# Refining a nanobody against ribosomal protein L7ae

The target is 50S ribosomal protein L7ae from Eubacteriales.

Target sequence: MNNAKWLSMLGLARRAGKLAMGHDLALQSVRDGKAQLVLTARNASPRLVREFETAGQKRAKAPRMRALPCTIDEIHFALGYRAGVLTVEDAGFAARIEELLQQEEKEWS

Starting nanobody, numbered sequentially along the chain: EVQLVESGGGLVQAGGSLRLSCVASGIDIEYYILAWYRQPPGNERDWVATIDDGFTILADSVKGRFTVSRDNAKNTLYLQMNSLEPEDTATYYCWDDDNDIWGQGTLVTVSS

Structure prediction before any mutation:
Amino acid sequence: MNNAKWLSMLGLARRAGKLAMGHDLALQSVRDGKAQLVLTARNASPRLVREFETAGQKRAKAPRMRALPCTIDEIHFALGYRAGVLTVEDAGFAARIEELLQQEEKEWS
Amino acid sequence: EVQLVESGGGLVQAGGSLRLSCVASGIDIEYYILAWYRQPPGNERDWVATIDDGFTILADSVKGRFTVSRDNAKNTLYLQMNSLEPEDTATYYCWDDDNDIWGQGTLVTVSS
């Protein structure tokens, strides 16, 4: 598992108390309006992804959603939790993580 | 061999300002994610701010009052603290994510 910068930033968000990991905590994060960004594992089920899309759309200000380039197992290995979905609960961390993910995609093209 | 040394702490009246410095050696701070944390007396360390390149993130409790910045030429991270309140009293630490290294801390006391 590489130590990509967006992954390091997720770890920092967790240390800051701004990361919810796993279905129940992440869904509560969306419902409470805390979620700024919803991240799904590359191999997250389509049902899980649709659940979070639907929950977000019920909010007046829906959180953005992004797929990570890593699997549930890779998330578990890197962050210590087996999770198909995460939420970032701080706008600053969310914006930086999105920027870093976009930069990684461009480096591939 | 990586070292972080905080300074600039002291006693200040509520409403006042202080600028903390963190001088790094053994790394070039331009290429690292750095953060400020603080530990109030008798409590655990709380996150205050993160800087990644030119991108800065501040905890909600200090937004609008604190600013984080760096001077790459001096290899120094700064925390500008304005409108200080007694609850800002803490030992302030800088931290380097990549090496998981903390400075020794600088005490800030805000009196009412």
């Amino acid at each position: 598992m590489n130590n990509a910068k967006w992954l390091s930033m997720l770890g920092l968000a967790r240390r800051a108390g701004k990361l919810a990991m796993g279905h129940d905590l992440a869904l509560q994060s969306v419902r409470d309006g805390k979620a700024q960004l919803v991240l799904t594992a590359r191999n997250a089920s389509p049902r899980l992804v649709r659940e979070f899309e639907t929950a977000g759309q019920k909010r007046a200000k829906a959180p953005r959603m992004r797929a990570l380039p890593c699997t549930i197992d890779e998330i578990h290995f890197a962050l210590g939790y087996r999770a198909g979905v995460l939420t970032v609960e701080d706008a600053g961390f969310a914006a930086r993580i999105e920027e870093l993910l976009q930069q990684e995609e461009k480096e591939w093209s | 061999e990586v070292q972080l040394v905080e300074s600039g702490g002291g006693l200040v009246q509520a409403g006042g300002s202080l600028r903390l410095s963190c001088v790094a050696s053994g790394i070039d701070i331009e290429y690292y994610i750095l953060a400020w944390y603080r530990q109030p007396p008798g409590n655990e360390r709380d996150w205050v701010a993160t800087i990644d390149d030119g991108f800065t993130i501040l905890a909600d409790s200090v937004k609008g009052r604190f600013t984080v910045s760096r001077d790459n030429a001096k290899n120094t991270l700064y925390l500008q603290m304005n409108s200080l309140e007694p609850e800002d009293t803490a030992t302030y630490y800088c931290w380097d994510d990549d090496n998981d290294i903390w400075g020794q801390g600088t005490l800030v006391t805000v009196s009412s």

Every structure and outcome here reflects a computer model's view of the interface, and none is a laboratory measurement.

## Step 1: Glutamine in place of Asp97

The first replacement evaluated is glutamine in place of Asp97, in the binder's CDR3 loop, and the result is predicted to bind more loosely than the starting design. Glutamine is longer than aspartate and uncharged. Neither design settles into a reliable position on the target, so no contacts explain the difference. The starting design remains the baseline.

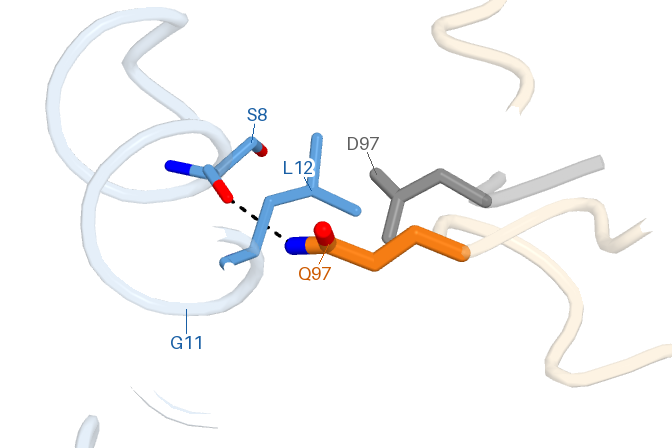
Glutamine in place of Asp97 near the target's Ser8, Gly11 and Leu12, with the old side chain in gray, the new one in orange and target residues in blue. Each close-up shows one of several predicted models, with close polar atoms joined by dashes; the discussion ignores those that don't recur across predictions.

## Step 2: Lysine in place of Ile57, phenylalanine in place of Asp97

Lysine in place of Ile57, in CDR2, together with phenylalanine in place of Asp97, probably makes a worse binder, according to the prediction. One replacement puts a charge where a hydrophobic side chain stood, and the other does the reverse. The placement stays uncertain, neither can be singled out, and both are dropped.

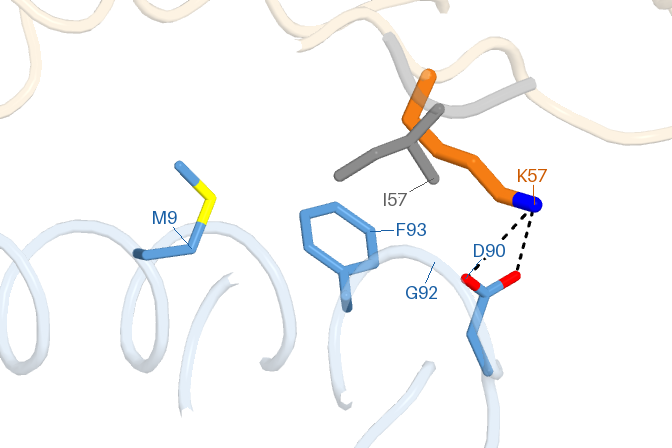
Lysine in place of Ile57, with the target's Met9, Asp90, Gly92 and Phe93.

## Step 3: Tyrosines in place of Asp97 and Asp100

Binding is evaluated for tyrosines in place of Asp97 and Asp100, which are predicted to hurt it. Aromatic rings offer CDR3 more surface to bury, but the nanobody still finds no definite seat on the target. The baseline stands.

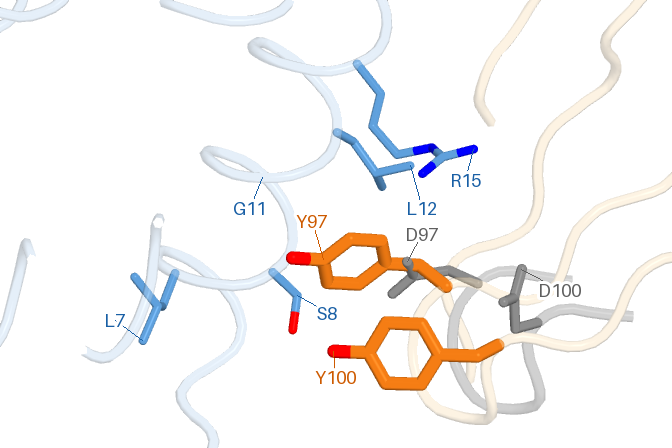
Tyrosines in place of Asp97 and Asp100, with the target's Leu7, Ser8, Gly11, Leu12 and Arg15.

## Step 4: Isoleucine in place of Asp52, leucine in place of Ile57

With isoleucine in place of Asp52 and leucine in place of Ile57, the binder is expected to hold the target more loosely than the baseline does. The first replacement strips a charge from CDR2, while the second only reshapes a hydrophobic side chain. Without a dependable model of the complex the cause stays open, and the pair is discarded.

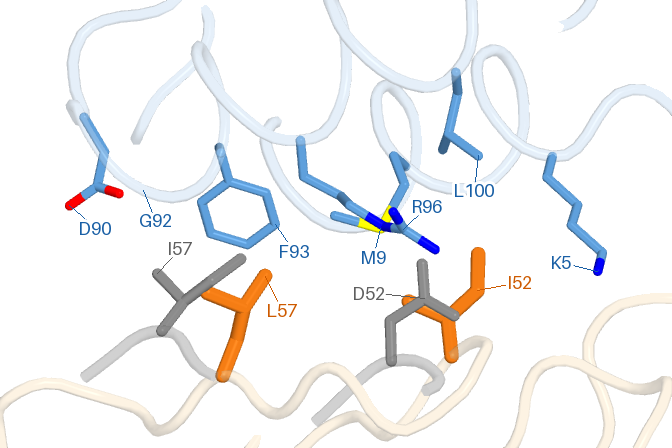
Isoleucine in place of Asp52 and leucine in place of Ile57, with target residues including Lys5, Met9, Phe93 and Arg96.

## Step 5: Glycine in place of Asp97

Glycine in place of Asp97 is modelled as a probable loss in binding. It removes the side chain and gives the CDR3 backbone more freedom, yet the complex remains as poorly defined as before. Aspartate stays.

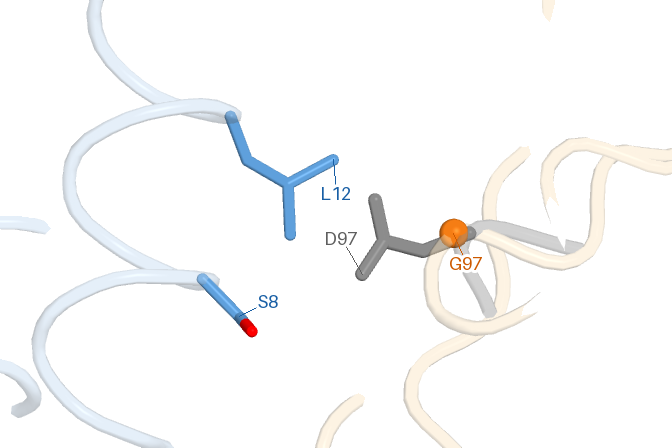
Glycine in place of Asp97, with the target's Ser8 and Leu12.

## Step 6: Histidine in place of Asn99, lysine in place of Asp100

Binding is evaluated for histidine in place of Asn99 and lysine in place of Asp100, which together are predicted to help it. The nanobody now takes up a recognizable position, although neither new side chain touches the target consistently. The pair makes an acidic CDR3 less negative and might alter the loop's shape, but contacts do not explain the gain. Both replacements enter the baseline.

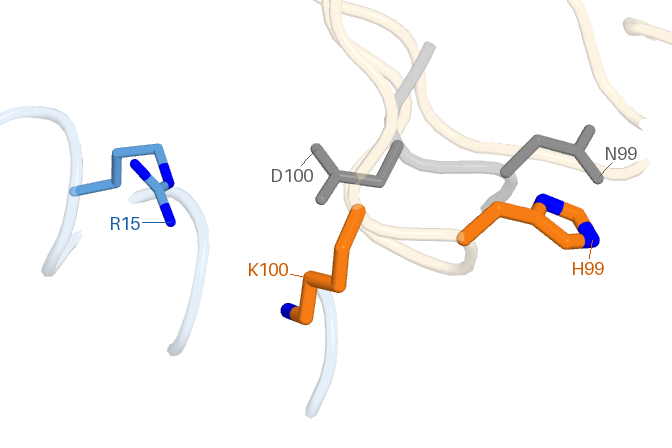
Histidine in place of Asn99 and lysine in place of Asp100, with the target's Arg15.

## Step 7: Leucine in place of Ile57, asparagine in place of Asp97

Next come leucine in place of Ile57 and asparagine in place of Asp97, and the resulting binder is predicted to be about as tight as the baseline. Leucine rests against the target's Gly92 and Phe93, just as isoleucine does. Asparagine keeps aspartate's contact with the target's Leu12 and adds a hydrogen bond to the backbone of Ser8.

Nearby, the binder's Ile33 moves from the target's Leu12 to Ser8, while its Thr50 reaches Leu12 and its Phe55 reaches Met9. These extra contacts bring no net benefit, so the baseline is retained.

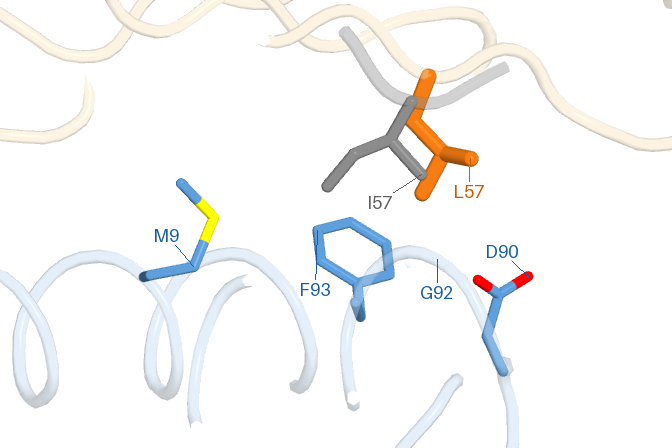
Leucine in place of Ile57, with the target's Met9, Asp90, Gly92 and Phe93.

## Step 8: Serine in place of Asp52

Serine in place of Asp52 probably makes a far worse binder, by the model's estimate. In the baseline, this CDR2 aspartate forms salt bridges with the target's Lys5 and Arg96 and lies against Met9. Serine is shorter and neutral, and with it the nanobody no longer has a well-defined position at all. The negative charge between two positive target side chains therefore appears to anchor the interface. Asp52 is kept.

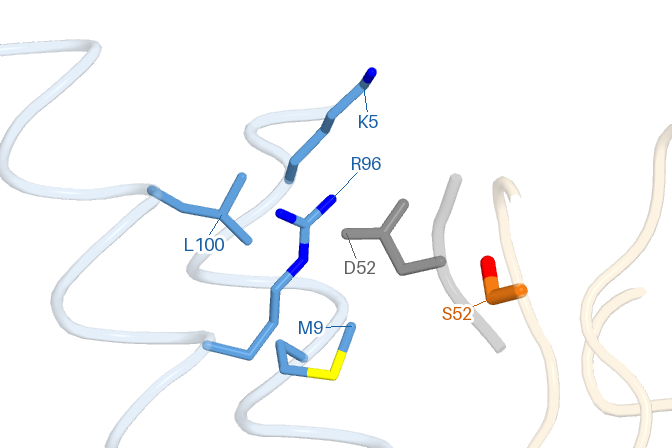
Serine in place of Asp52, with the target's Lys5, Met9, Arg96 and Leu100.

## Step 9: Glutamine in place of Asp97

Binding is evaluated again for glutamine in place of Asp97, now alongside His99 and Lys100, and it is predicted to help. Aspartate touches the target's Leu12, whereas glutamine lies along both Ser8 and Leu12. The binder's Ile33 shifts from Leu12 to Ser8, and its Ala35 and framework Tyr37 close in on Leu12.

A longer, neutral side chain plausibly suits this uncharged stretch of target helix. The same replacement lost ground in step 1, which suggests that it pays off only once the nanobody is seated. Gln97 joins the baseline.

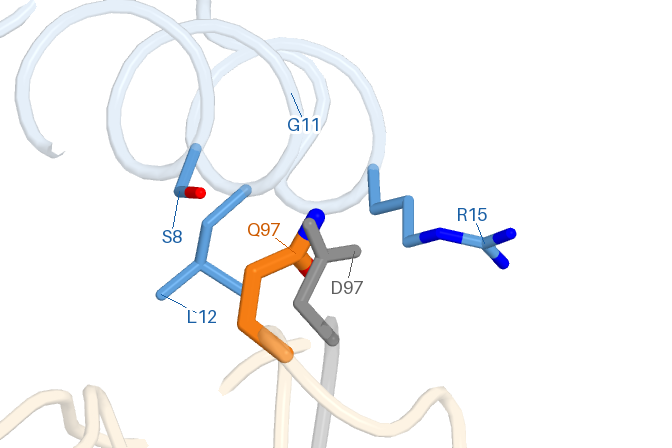
Glutamine in place of Asp97, with the target's Ser8, Gly11, Leu12 and Arg15.

## Step 10: Histidine in place of Tyr31

With histidine in place of Tyr31, in CDR1, the binder is predicted to be tighter than the baseline. Both rings only graze the target's Lys5, so the contacts offer no explanation for why the smaller one fares better. His31 is carried forward.

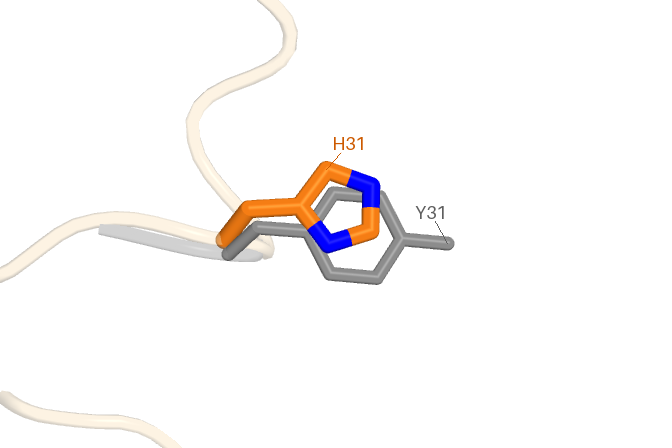
Histidine in place of Tyr31, with no target residue near enough to be drawn.

## Step 11: Leucine in place of Asp98

Leucine in place of Asp98, in CDR3, is modelled as a probable large loss in binding. Aspartate hydrogen-bonds to the target's Ser8, while leucine has no polar group to do so and finds no lasting contact. The binder's Ala35 and Tyr37 also let go of the target's Leu12, and its Trp47 leaves Lys18, although Ile33 regains Leu12. A hydrophobic side chain here seems to unsettle packing well beyond its own position. The baseline is unchanged.

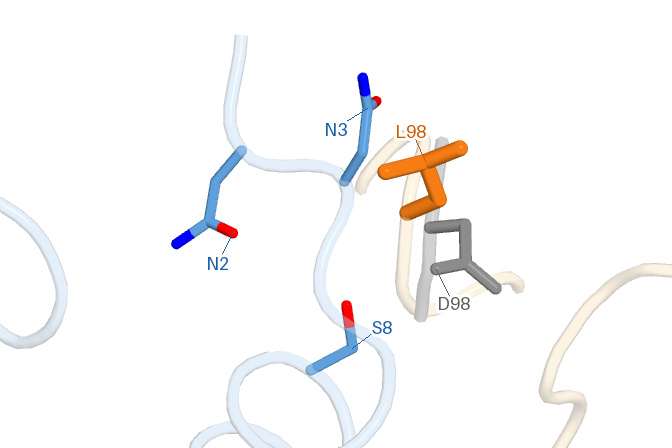
Leucine in place of Asp98, with the target's Asn2, Asn3 and Ser8.

## Step 12: Phenylalanine in place of Asp98

Binding is evaluated for phenylalanine in place of Asp98, which is predicted to hurt it severely. The ring reaches the target's Asn3, but aspartate's hydrogen bond to Ser8 disappears. So does a hydrogen bond that the binder's Gln97 makes to the Ser8 backbone in the current baseline. Taken with the leucine result, this suggests that bulky hydrophobic groups fit poorly at this polar edge of the site. Asp98 stays.

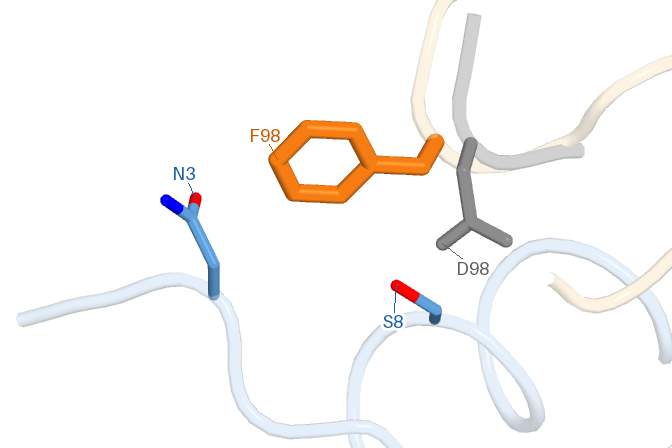
Phenylalanine in place of Asp98, with the target's Asn3 and Ser8.

## Step 13: Threonine in place of Asp28, aspartate in place of Tyr32

Threonine in place of Asp28 and aspartate in place of Tyr32 are evaluated together, and the resulting binder is predicted to be tighter than the baseline. Neither CDR1 position holds a consistent target contact, before or after. The difference shows up in CDR2, where the binder's Asp53 gains salt bridges with the target's Lys5 and Arg96. Meanwhile, the binder's Asp98 gives up its hydrogen bond to the target's Ser8, so that bond is evidently dispensable here.

The pair may work indirectly, by letting CDR2 sit better against the positive patch. Neither replacement can be credited alone, and both pass into the baseline.

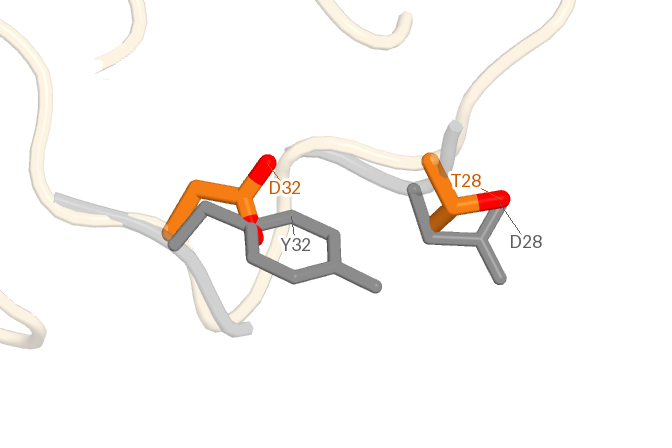
Threonine in place of Asp28 and aspartate in place of Tyr32, with no target residue near enough to be drawn.

## Step 14: Phenylalanine in place of Ile57

Phenylalanine in place of Ile57 probably gives a much worse binder, according to the prediction. The ring keeps isoleucine's contacts with the target's Gly92 and Phe93 and adds Met9, but the whole nanobody shifts. Its Ile33 leaves the target's Ser8, and its Ala35 and Tyr37 leave Leu12, which Trp47 now touches instead. The binder's Asp53 also ends up near the target's Glu99, a like charge.

The ring is likely too bulky for this spot, gaining local contact at the expense of the overall fit. Ile57 is retained.

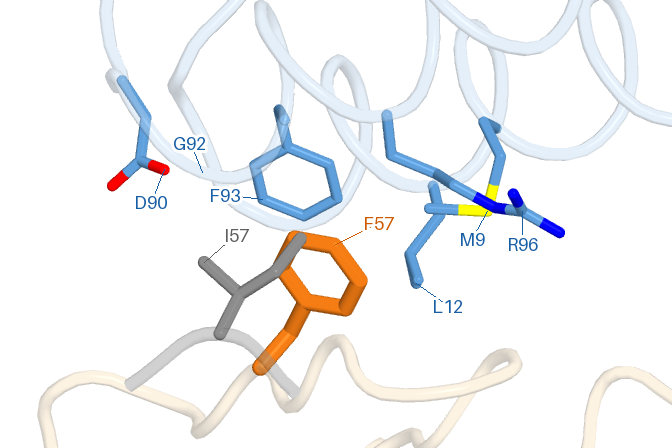
Phenylalanine in place of Ile57, with target residues including Met9, Leu12, Gly92 and Phe93.

## Step 15: Aspartate in place of Thr50, threonine in place of Ile57

Binding is evaluated for aspartate in place of Thr50 and threonine in place of Ile57, which are predicted to hurt it badly. In the baseline, Thr50 sits against the target's Met9 and Leu12, and Ile57 covers Gly92 and Phe93. The variant has no reliable placement. Burying a charge beside hydrophobic residues is costly, and threonine offers less nonpolar surface than isoleucine, so either could be responsible. Neither is adopted.

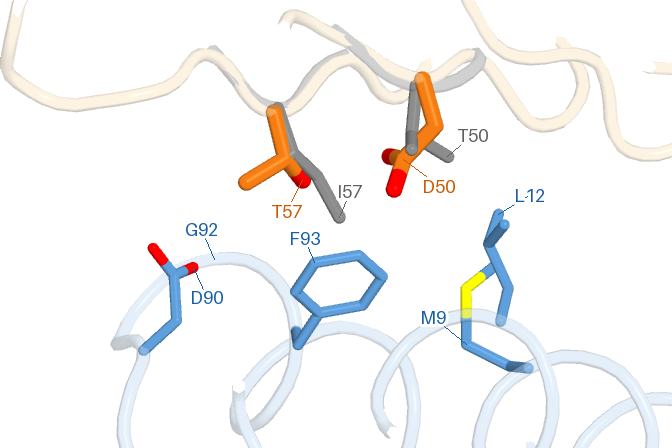
Aspartate in place of Thr50 and threonine in place of Ile57, laid onto the earlier design's pose, with target residues including Met9, Leu12, Gly92 and Phe93.

## Step 16: Glutamine in place of Asp52, proline in place of Ile57

With glutamine in place of Asp52 and proline in place of Ile57, the binder is expected to be far looser than the baseline. Glutamine still touches the target's Met9, but a hydrogen bond to Arg96 is all that remains of the salt bridges to Lys5 and Arg96. Proline keeps the target's Phe93 and loses Gly92.

The nanobody moves, bringing its Phe55 onto the target's Met9, Gly92 and Phe93, while its Ile33 parts from Ser8 and its Ala35 and Tyr37 from Leu12. The result fits a need for charge at position 52, although proline may share the blame. The baseline holds.

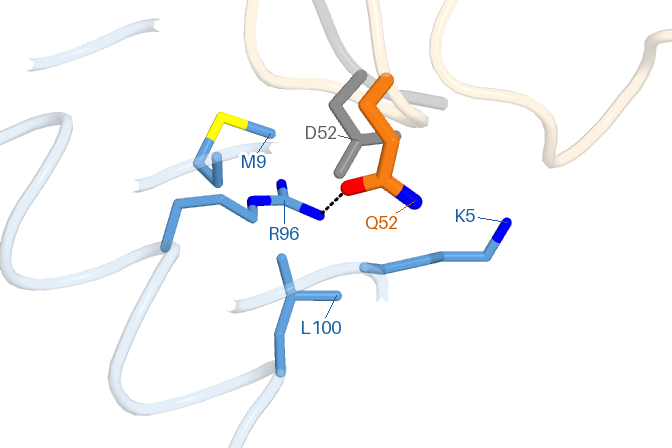
Glutamine in place of Asp52, with the target's Lys5, Met9, Arg96 and Leu100.

## Step 17: Glutamine in place of Phe55

Glutamine in place of Phe55, in CDR2, is modelled as probably much worse for binding. The phenyl ring lies across the target's Ala95 and Arg96, whereas glutamine touches only Arg96. The binder also loses the salt bridge from its Asp53 to Arg96, the contact of its Tyr37 with Leu12, and the hydrogen bond from its Gln97 to the Ser8 backbone. A flat ring may both cover this helical surface and steady the arginine for its charged partners. Phe55 stays.

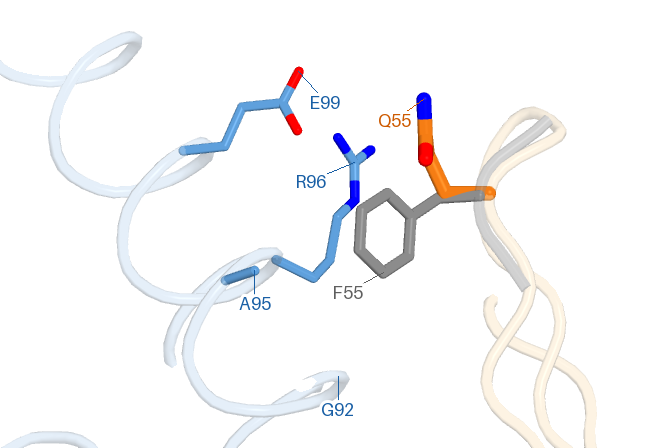
Glutamine in place of Phe55, with the target's Gly92, Ala95, Arg96 and Glu99.

## Step 18: Asparagine in place of Asp53, alanine in place of Ile57

Binding is evaluated for asparagine in place of Asp53 and alanine in place of Ile57, which are predicted to weaken it greatly. Asparagine has aspartate's shape without its charge, and it merely brushes the target's Arg96 where aspartate pairs with both Lys5 and Arg96. Alanine reaches the target's Phe93 but not Gly92.

The binder's Phe55 spreads onto the target's Met9, Gly92 and Phe93, perhaps filling the vacated space, while its Ala35 and Tyr37 lose Leu12 and its Trp47 loses Lys18. Lost charge and lost bulk cannot be separated here, and both replacements are rejected.

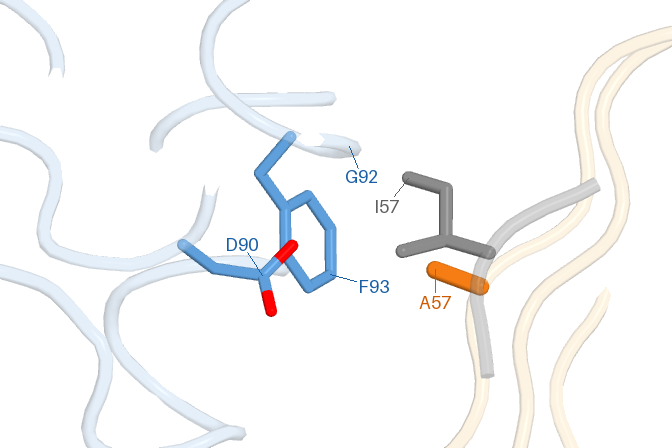
Alanine in place of Ile57, with the target's Asp90, Gly92 and Phe93.

## The resulting design

The best design is the baseline established in step 13. It carries Thr28, His31, Asp32, Gln97, His99 and Lys100, has a confidently modelled interface, and is predicted to bind far better than the starting nanobody.

Final sequence: EVQLVESGGGLVQAGGSLRLSCVASGITIEHDILAWYRQPPGNERDWVATIDDGFTILADSVKGRFTVSRDNAKNTLYLQMNSLEPEDTATYYCWDQDHKIWGQGTLVTVSS

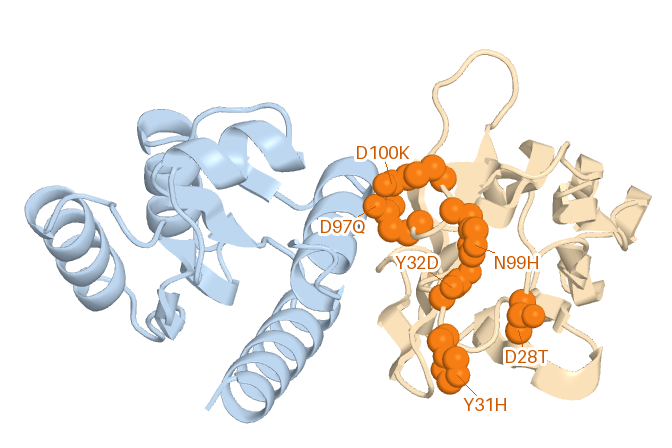
The whole final complex, with the target in pale blue, the binder in pale orange and the side chains that differ from the start as orange spheres.

## What this target wants from a binder

The predictions favor negative charge facing the target's Lys5 and Arg96, supplied by the binder's Asp52 and Asp53. The evidence is firmest for Asp52, the only one of the two replaced on its own. Beside them, they favor an aromatic ring at binder position 55, over the target's Ala95 and Arg96, and a medium-sized aliphatic side chain at 57, over Gly92 and Phe93. Isoleucine serves there, and leucine appears tolerated.

The target's Ser8, Met9 and Leu12 are best met by close, uncharged packing, provided by the binder's Ile33, Ala35, Tyr37, Thr50 and Gln97, with the glutamine also bonding to the Ser8 backbone. The binder's Trp47 extends the interface to the target's Ala16, Lys18 and Phe93, and its Trp95 rests on Arg15, though neither tryptophan is varied. A possible repulsion between the binder's Asp60 and the target's Asp90 also remains untested.

The predictions argue against neutralizing the CDR2 aspartates, giving up the ring at 55, enlarging 57 to phenylalanine, or putting a bulky hydrophobic residue at 98. A charge at 50 and a small or polar residue at 57 also look unfavorable, although they appear only in paired replacements. Finally, the predictions reward several replacements in CDR1 and CDR3 that hardly touch the target, so the loop positions around the interface deserve attention alongside those within it.